Shaping a nanobody against a Leptospira ABM domain

A tryptophan, the bulkiest of the amino acids, sat on a helix at one side of the site explored here, in an ABM domain-containing protein from Leptospira. The rest of the site was mostly helical too, with a short loop carrying an aspartate. The binder was a nanobody of 115 residues. Nothing was measured: all structures and outcomes came from a model that predicts structure.

Target sequence: MISATFLFKQFASDPVFESLDQSIENFVTNHPEYLGRDQWSNQEKGILAVVYYFKSEKGLEALKDFSDHKTAKLNHAQWYEGYQVIISQVIKSYGNGKLEHVTNRKL

Starting nanobody: QVQLVESGGALVQPGGSLRLSCAASGFTFDKGVLRWYRQAPGKEREWVAGMIVVLNFTSYEDSVKGRFTISRDDARNTVYLQMNSLKPEDTAVYYCNVRVGRDYWGQGTQVTVSS

The predicted pose of the binder on its target:
């Protein structure tokens, strides 16, 4: 199981940006490798985190193909102050069973 | 020196069409976010439509989807809102907004949909 974490720092919420995020989410969530996602925010720092989970690196290839075209155009838009992408392998996931998560499902 | 000037607001019958224009001067919006807002009497200003120029990505508020279209003419430095199948609830002052580093607002243009 692979995770892709996208961190964004932006000044304020914008309906157009929210619509773009939904369009990207729809594309990703229809991919056969997709398992689930998380979304977190730190409103004081204006940081949004979106985490996608995939069965394998094949899911990353689909996300890369989509993002390469969009990333080139976004570089000219100055939409956000900064961004970071983190690719990780899920080694272990556990809890007390009171917080359901895609990483605790049997595949 | 930066100005946005809306035009095209009018009185129109239900089911009619209008095209709003927003002429920009003092800057270009080739990297900007283009937005239309509206404010009906006694209501808060609400977002209607937007475009991320570098992506050619458009987005619409649910009640106007399929009826309204945002577009641009780069040669004239102008943003448009094509409004079709107009309803009485579309009656409002329509505002152009352009974000290029900061937000710029027009003065508004009145649209009235009434029999």
């Amino acid at each position: 199981m692979i995770s892709a974490t996208f961190l964004f720092k932006q000044f304020a919420s914008d309906p157009v940006f929210e619509s773009l995020d939904q369009s990207i989410e729809n594309f990703v969530t229809n991919h056969p490798e997709y398992l689930g996602r998380d979304q977190w925010s730190n409103q004081e720092k204006g940081i949004l985190a979106v985490v996608y989970y995939f069965k394998s690196e094949k899911g990353l290839e689909a996300l890369k193909d989509f993002s390469d075209h969009k990333t080139a155009k976004l570089n000219h838009a100055q939409w956000y102050e900064g961004y970071q992408v983190i690719i990780s392998q899920v080694i272990k996931s556990y809890g007390n069973g009171k917080l359901e998560h895609v990483t605790n499902r049997k595949l | 020196q930066v100005q946005l000037v809306e035009s095209g607001g009018a009185l129109v019958q239900p089911g009619g069409s209008l095209r709003l224009s927003c002429a920009a001067s003092g800057f270009t919006f080739d990297k900007g976010v283009l937005r239309w807002y509206r404010q009906a009497p006694g209501k808060e200003r609400e977002w209607v439509a937007g475009m991320i120029v570098v992506l050619n990505f458009t987005s619409y508020e649910d009640s106007v989807k399929g009826r309204f279209t945002i577009s641009r003419d780069d040669a004239r430095n102008t943003v448009y809102l094509q409004m079709n199948s107009l309803k009485p609830e579309d009656t409002a002052v329509y505002y152009c907004n352009v974000r290029v580093g900061r937000d710029y607002w027009g003065q508004g243009t009145q649209v009235t949909v009434s029999s």

Numbering ran sequentially along each chain, with no antibody scheme. At the start, the nanobody contacted the target through its CDR1 and CDR2 loops and framework residue Trp47. A script chose the mutations, all in the nanobody, and each design was built from the running best and compared with it.

The first design, p.Phe29Ser, replaced a CDR1 phenylalanine that had no lasting contact with the target. Its rank was about the same. Serine made no steady contact either, so the position probably mattered little to the interface.

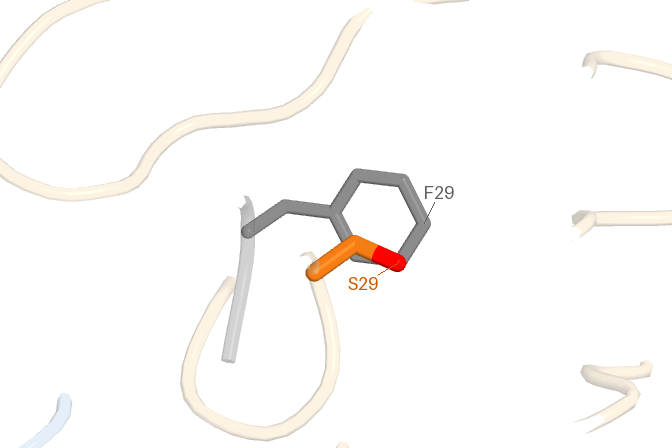
The p.Phe29Ser mutation, with no target residue near enough to draw; close-ups show old side chains in gray, new ones in orange and target residues in blue. The close-ups each come from a single predicted structure, whose polar contacts are dashed; only those that persist from model to model count as bonds in the text.

Nearby, p.Lys31Asp reversed the charge of a lysine resting against the target's His76. The predicted effect was neutral. Aspartate only grazed the target's His76 and Ala77, suggesting that the lysine's contact was dispensable.

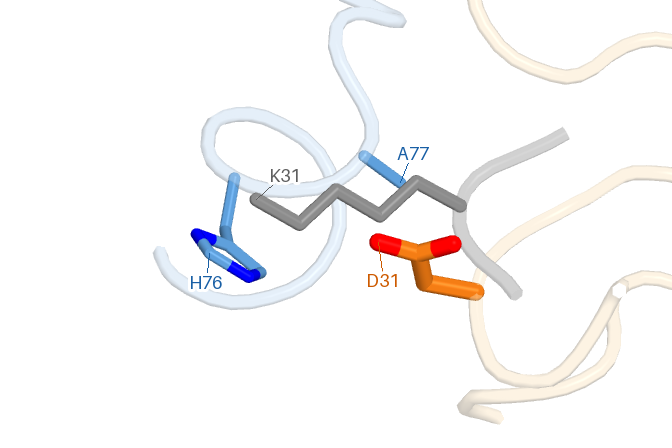
The p.Lys31Asp mutation beside target His76 and Ala77.

Next, p.Arg35Lys changed a CDR1 arginine that formed a salt bridge with the target's Asp14 and lay against its Val16. Predicted affinity rose, and this became the running best. Lysine kept both interactions, so the contacts did not explain the gain, though its slimmer tip may have fitted more easily.

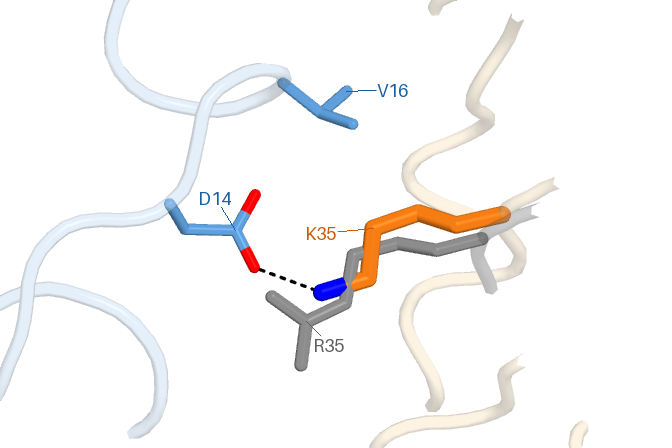
The p.Arg35Lys mutation with target Asp14 and Val16.

In CDR2, p.Gly50Asn added a side chain where glycine had just brushed the target's Val16. The predicted effect was strongly negative. No reliable binding arrangement emerged, perhaps because there was no room for a side chain so near that valine.

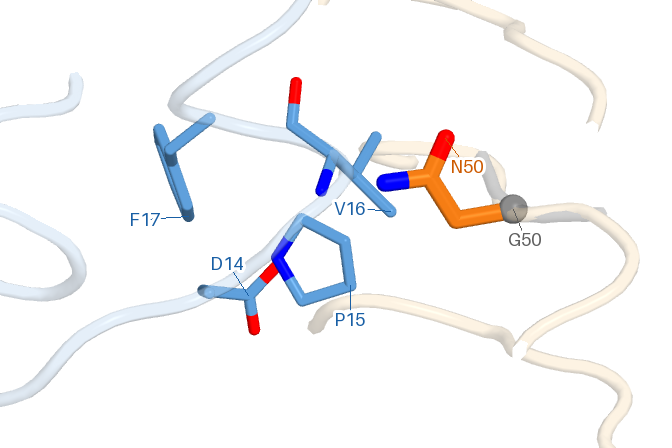
The p.Gly50Asn variant laid onto the earlier pose, near target Asp14, Pro15, Val16 and Phe17.

The p.Phe57Leu design swapped out a CDR2 ring that covered the target's Val16, Ser19 and Leu20. It ranked far lower. The model could not place the nanobody with confidence, hinting that hydrophobicity alone was not enough at this position.

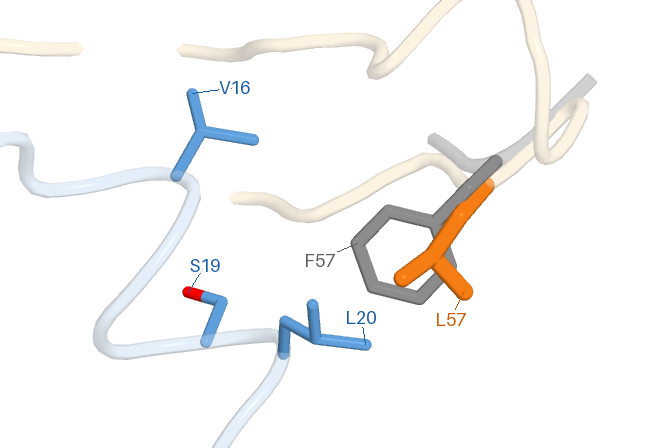
The p.Phe57Leu mutation facing target Val16, Ser19 and Leu20.

Then came p.Val33Ile/p.Phe57Ser/p.Arg99Gln. Val33 had touched the target's Val16 and Phe17, Phe57 had covered the patch just described, and Arg99 in CDR3 had formed a salt bridge with the target's Asp14. The combination underperformed badly in silico and gave no dependable complex. Losing the ring or the charge could have been responsible, but the effects could not be separated.

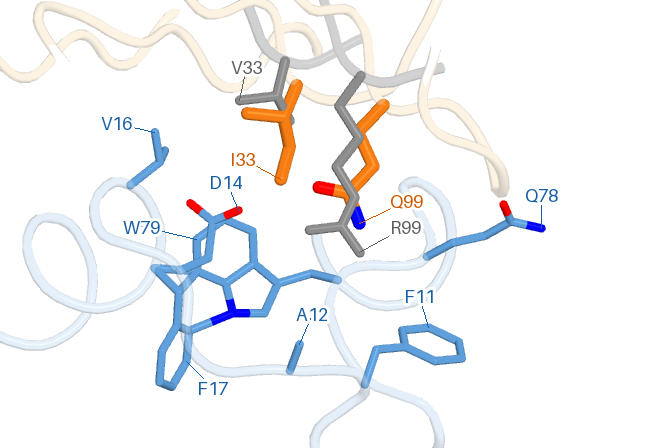
The p.Val33Ile and p.Arg99Gln mutations among target residues including Asp14, Val16, Phe17 and Trp79.

With p.Gly50Lys, the glycine skimming the target's Val16 became a long, charged residue. Predicted affinity fell sharply, and the nanobody's placement was again uncertain. Asparagine and lysine differ in length and charge, so their similar outcomes pointed to a lack of space.

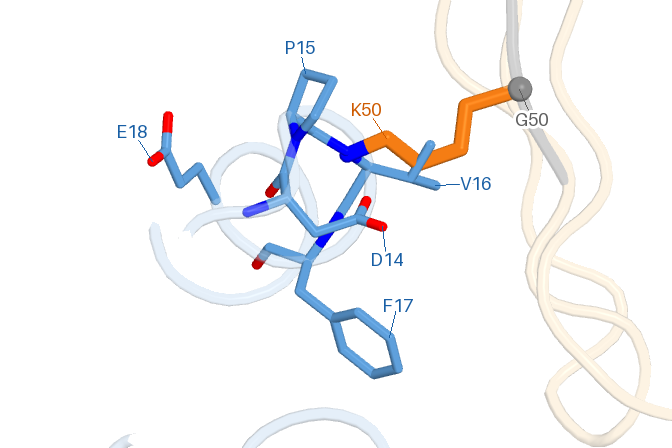
The p.Gly50Lys variant overlaid on the earlier pose, beside target residues Asp14 through Glu18.

Another design, p.Phe57Val, put a small branched side chain in place of the ring over the target's Val16, Ser19 and Leu20. It was predicted to destabilize the complex severely. No trustworthy pose was found; valine probably lacked the reach to span that stretch of helix.

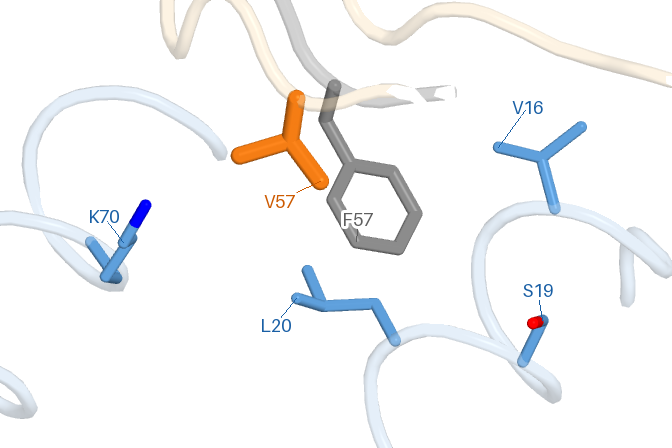
The p.Phe57Val mutation with target Val16, Ser19, Leu20 and Lys70.

The p.Leu55Gly design removed a CDR2 side chain that leaned on the target's Leu20. It ranked far higher and became the running best. Glycine itself scarcely reached the target's Thr71, but its neighbors gained contacts: Ile52 met that threonine, while Val54 packed against the target's Leu74 and made a backbone hydrogen bond to its Asn75. Less bulk, or glycine's greater backbone freedom, probably let the loop settle against this helix.

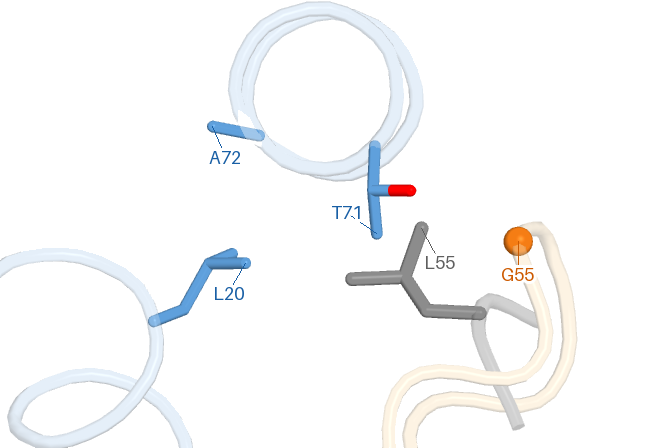
The p.Leu55Gly mutation near target Leu20, Thr71 and Ala72.

Back in CDR1, p.Val33Ser altered a valine touching the target's Val16 and Trp79. Predicted affinity held steady, and the mutation was not kept. Serine hydrogen-bonded to the target's Asp14 and touched its Phe17, while the nanobody's Arg99 gained bonds to the target's backbone. Trp47 and Ile52 of the nanobody lost some packing, so gains and losses may have canceled.

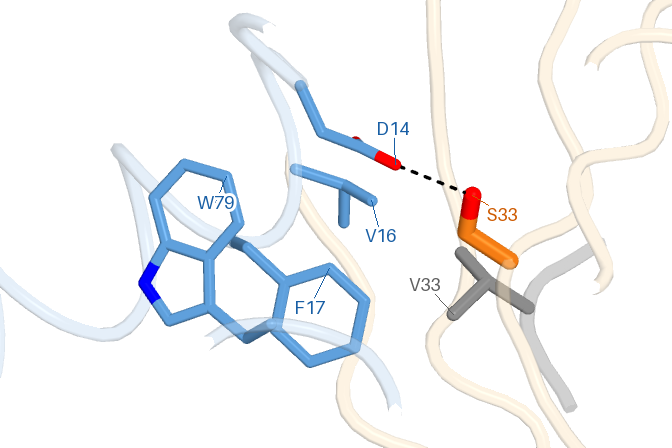
The p.Val33Ser mutation with target Asp14, Val16, Phe17 and Trp79.

The p.Gly50Arg/p.Ile52His/p.Val54Gln design made CDR2 more polar. Gly50 had bordered the target's Val16; Ile52 had nestled among its Val16, Leu20, Thr71, Asn75 and Trp79; and Val54 had engaged its Leu74 and Asn75. The predicted effect was heavily negative, leaving no credible pose. Crowding at position 50 might have sufficed, so the other mutations could not be judged individually.

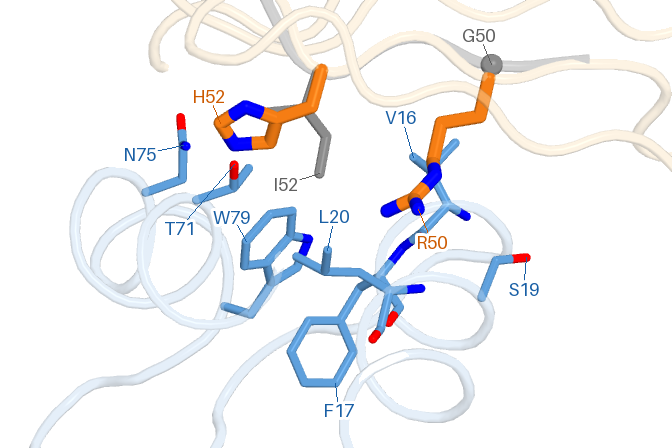
The p.Ile52His and p.Gly50Arg mutations laid onto the earlier pose, near target Val16, Leu20, Thr71, Asn75 and Trp79.

By now the nanobody's Phe57 reached the target's Asp68 as well as its Val16, Ser19 and Leu20, and p.Phe57Arg replaced it. The design ranked about level, leaving the running best unchanged. Arginine kept contact with the target's Leu20, hydrogen-bonded to Ser19 and formed a salt bridge with Asp68. Its long stem and flat, charged tip apparently made up for the ring.

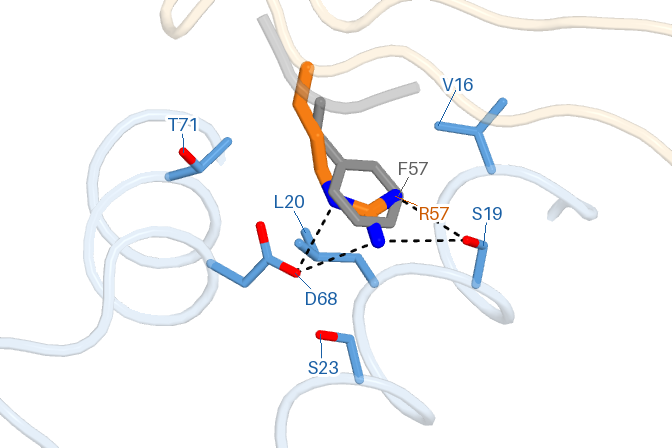
The p.Phe57Arg mutation with target residues including Ser19, Leu20 and Asp68.

In p.Val54Ile/p.Gly55Lys/p.Ser59Asp, the outgoing residues were the valine at the target's Leu74 and Asn75, the glycine near its Thr71, and a serine lightly touching its Val16 and Ser19. Predicted affinity dropped steeply, and the model found no convincing arrangement. Restoring bulk at position 55 was a plausible cause, though it was not tested alone.

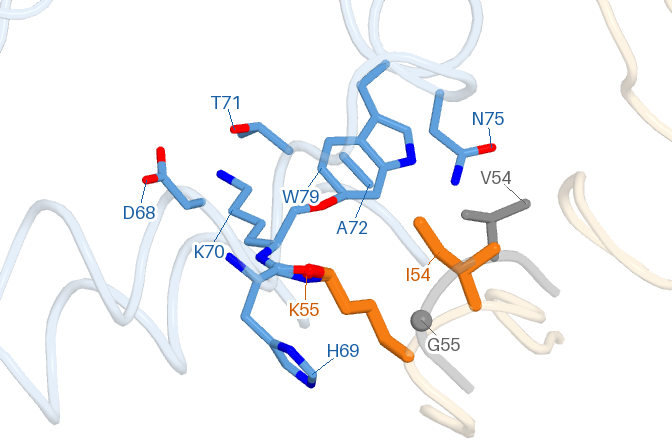
The p.Val54Ile and p.Gly55Lys mutations near target residues including Asp68, Thr71 and Asn75.

The p.Lys35Arg/p.Ile52Val/p.Val54Ala design changed the lysine paired with the target's Asp14, the isoleucine reaching from its Val16 to its Trp79, and the valine against its Leu74. It underperformed in silico. Arg35 and Ala54 preserved their predecessors' contacts, but Val52 no longer reached the target's Val16 or Leu20. That loss may have contributed, as may the return to arginine, which had ranked below lysine earlier.

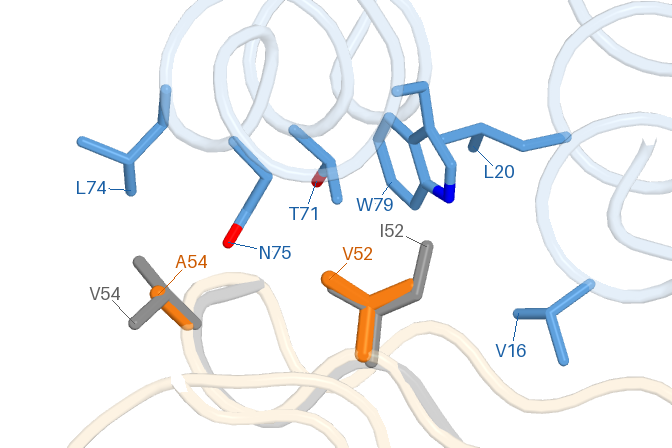
The p.Ile52Val and p.Val54Ala mutations with target Val16, Leu20, Thr71, Leu74, Asn75 and Trp79.

In CDR3, p.Val100Lys replaced a valine at the fringe of the target's Gln78. The ranking hardly moved, and the mutation was set aside. Lysine found no regular partner, consistent with a position outside the core of the interface.

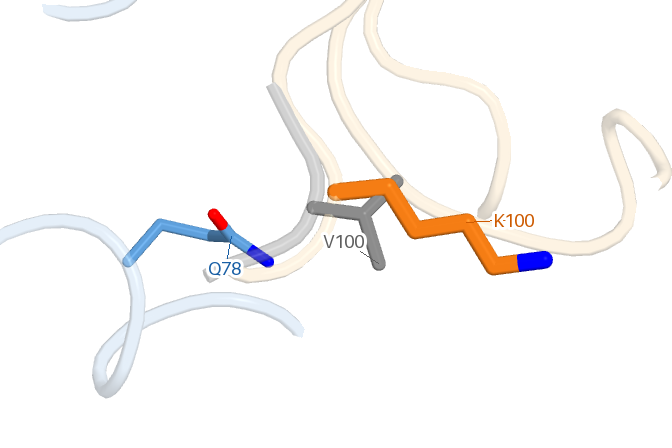
The p.Val100Lys mutation near target Gln78.

Next was p.Val33Ser/p.Lys35Phe/p.Val100Lys. Val33 had touched the target's Val16 and Trp79, Lys35 had engaged its Asp14 and Val16, and Val100 had grazed its Gln78. This design outperformed the running best in silico and took its place. Phe35 lay against the target's Asp14 and Val16, Ser33 and the backbone of Gly32 hydrogen-bonded to its Gln78, and Lys100 stayed free. The nanobody's Arg99 bonded to the backbone of the target's Ser13 and still paired with Asp14. Since the other mutations had been neutral alone, phenylalanine was the likeliest contributor, although it may have needed their company.

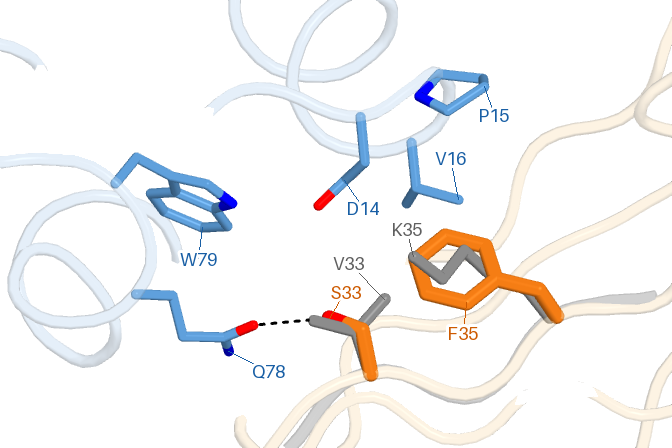
The p.Lys35Phe and p.Val33Ser mutations with target Asp14, Pro15, Val16, Gln78 and Trp79.

On that background, p.Phe57Met exchanged the ring spanning the target's Val16, Ser19, Leu20 and Asp68 for a flexible chain. The design ranked much lower. Methionine held only the target's Leu20, the nanobody's Trp47 and Ile52 lost packing, and its Ser59 lost a hydrogen bond to the target's Ser19. Methionine seemingly offered neither the ring's breadth nor arginine's polar bonds.

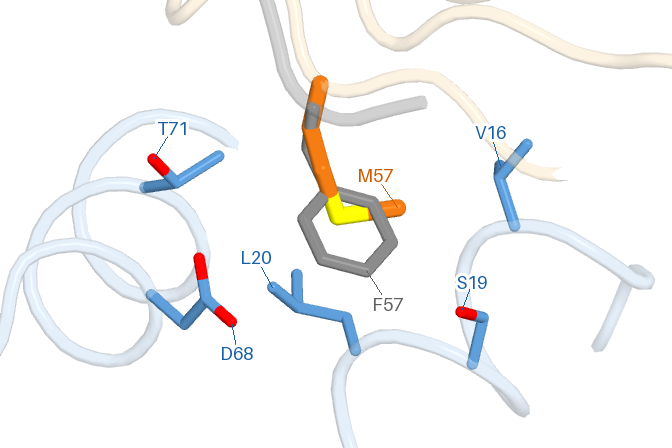
The p.Phe57Met mutation facing target Val16, Ser19, Leu20, Asp68 and Thr71.

The p.Phe35Arg design put the starting residue back in place of the ring on the target's Asp14 and Val16. It was predicted to destabilize the complex greatly. The salt bridge returned, but the nanobody's Ser33 switched from the target's Gln78 to its Asp14, and Ile52 lost the target's Asn75 and Trp79. The added charge pair apparently could not offset a poorer fit across the site.

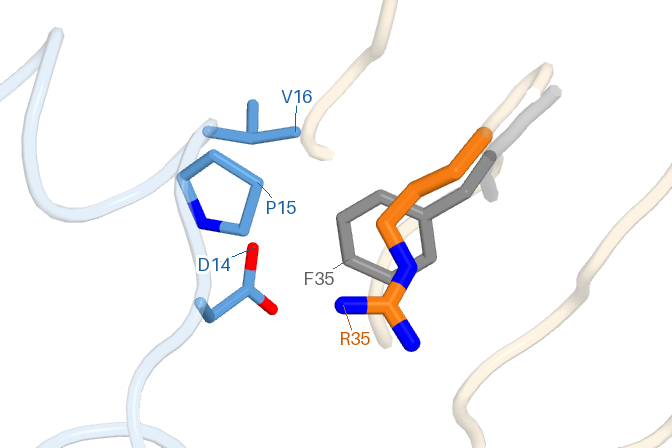
The p.Phe35Arg mutation with target Asp14, Pro15 and Val16.

With p.Phe35Leu, the same ring on the target's Asp14 and Val16 gave way to a smaller hydrophobic residue. Predicted affinity fell, though less dramatically. Leucine touched the target's Pro15 and Val16, while the nanobody lost the bond from Gly32 to the target's Gln78 and the salt bridge from Arg99 to its Asp14. The ring's shape may have helped hold those partners in position.

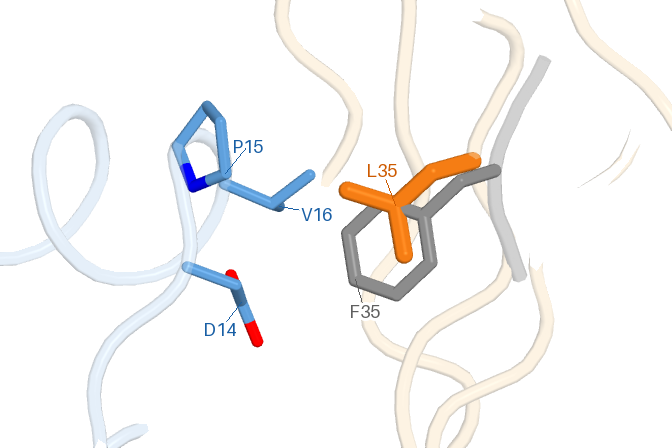
The p.Phe35Leu mutation beside target Asp14, Pro15 and Val16.

The best design overall carried p.Val33Ser/p.Arg35Phe/p.Leu55Gly/p.Val100Lys relative to the start. It ranked far higher than the starting nanobody, and its interface was predicted with confidence.

Final nanobody: QVQLVESGGALVQPGGSLRLSCAASGFTFDKGSLFWYRQAPGKEREWVAGMIVVGNFTSYEDSVKGRFTISRDDARNTVYLQMNSLKPEDTAVYYCNVRKGRDYWGQGTQVTVSS

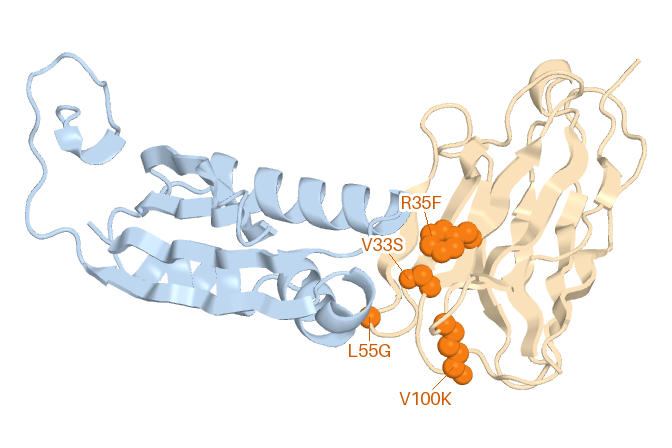
The final complex, with the target in pale blue, the nanobody in pale orange and side chains differing from the start as orange spheres.

For this target, the predictions favored hydrophobic cover around its Val16 and Leu20, supplied by the nanobody's Phe35, Trp47, Ile52 and Phe57, with Ile52 also reaching the target's Trp79. Position 35 did best with an aromatic ring. Position 57 suited phenylalanine, or arginine able to reach the target's Ser19 and Asp68. Glycine was favored at 50 and 55, the latter apparently letting Val54 meet the target's Leu74 and Asn75. Polar contacts completed the modelled interface: Gly32 and Ser33 to the target's Gln78, Ser59 to its Ser19, and Arg99 to its Ser13 and Asp14. Positions 29, 31 and 100 tolerated the changes tried. The predictions argued against adding a side chain at 50, bulk at 55, leucine, valine or methionine at 57, and trading the ring at 35 for a salt bridge.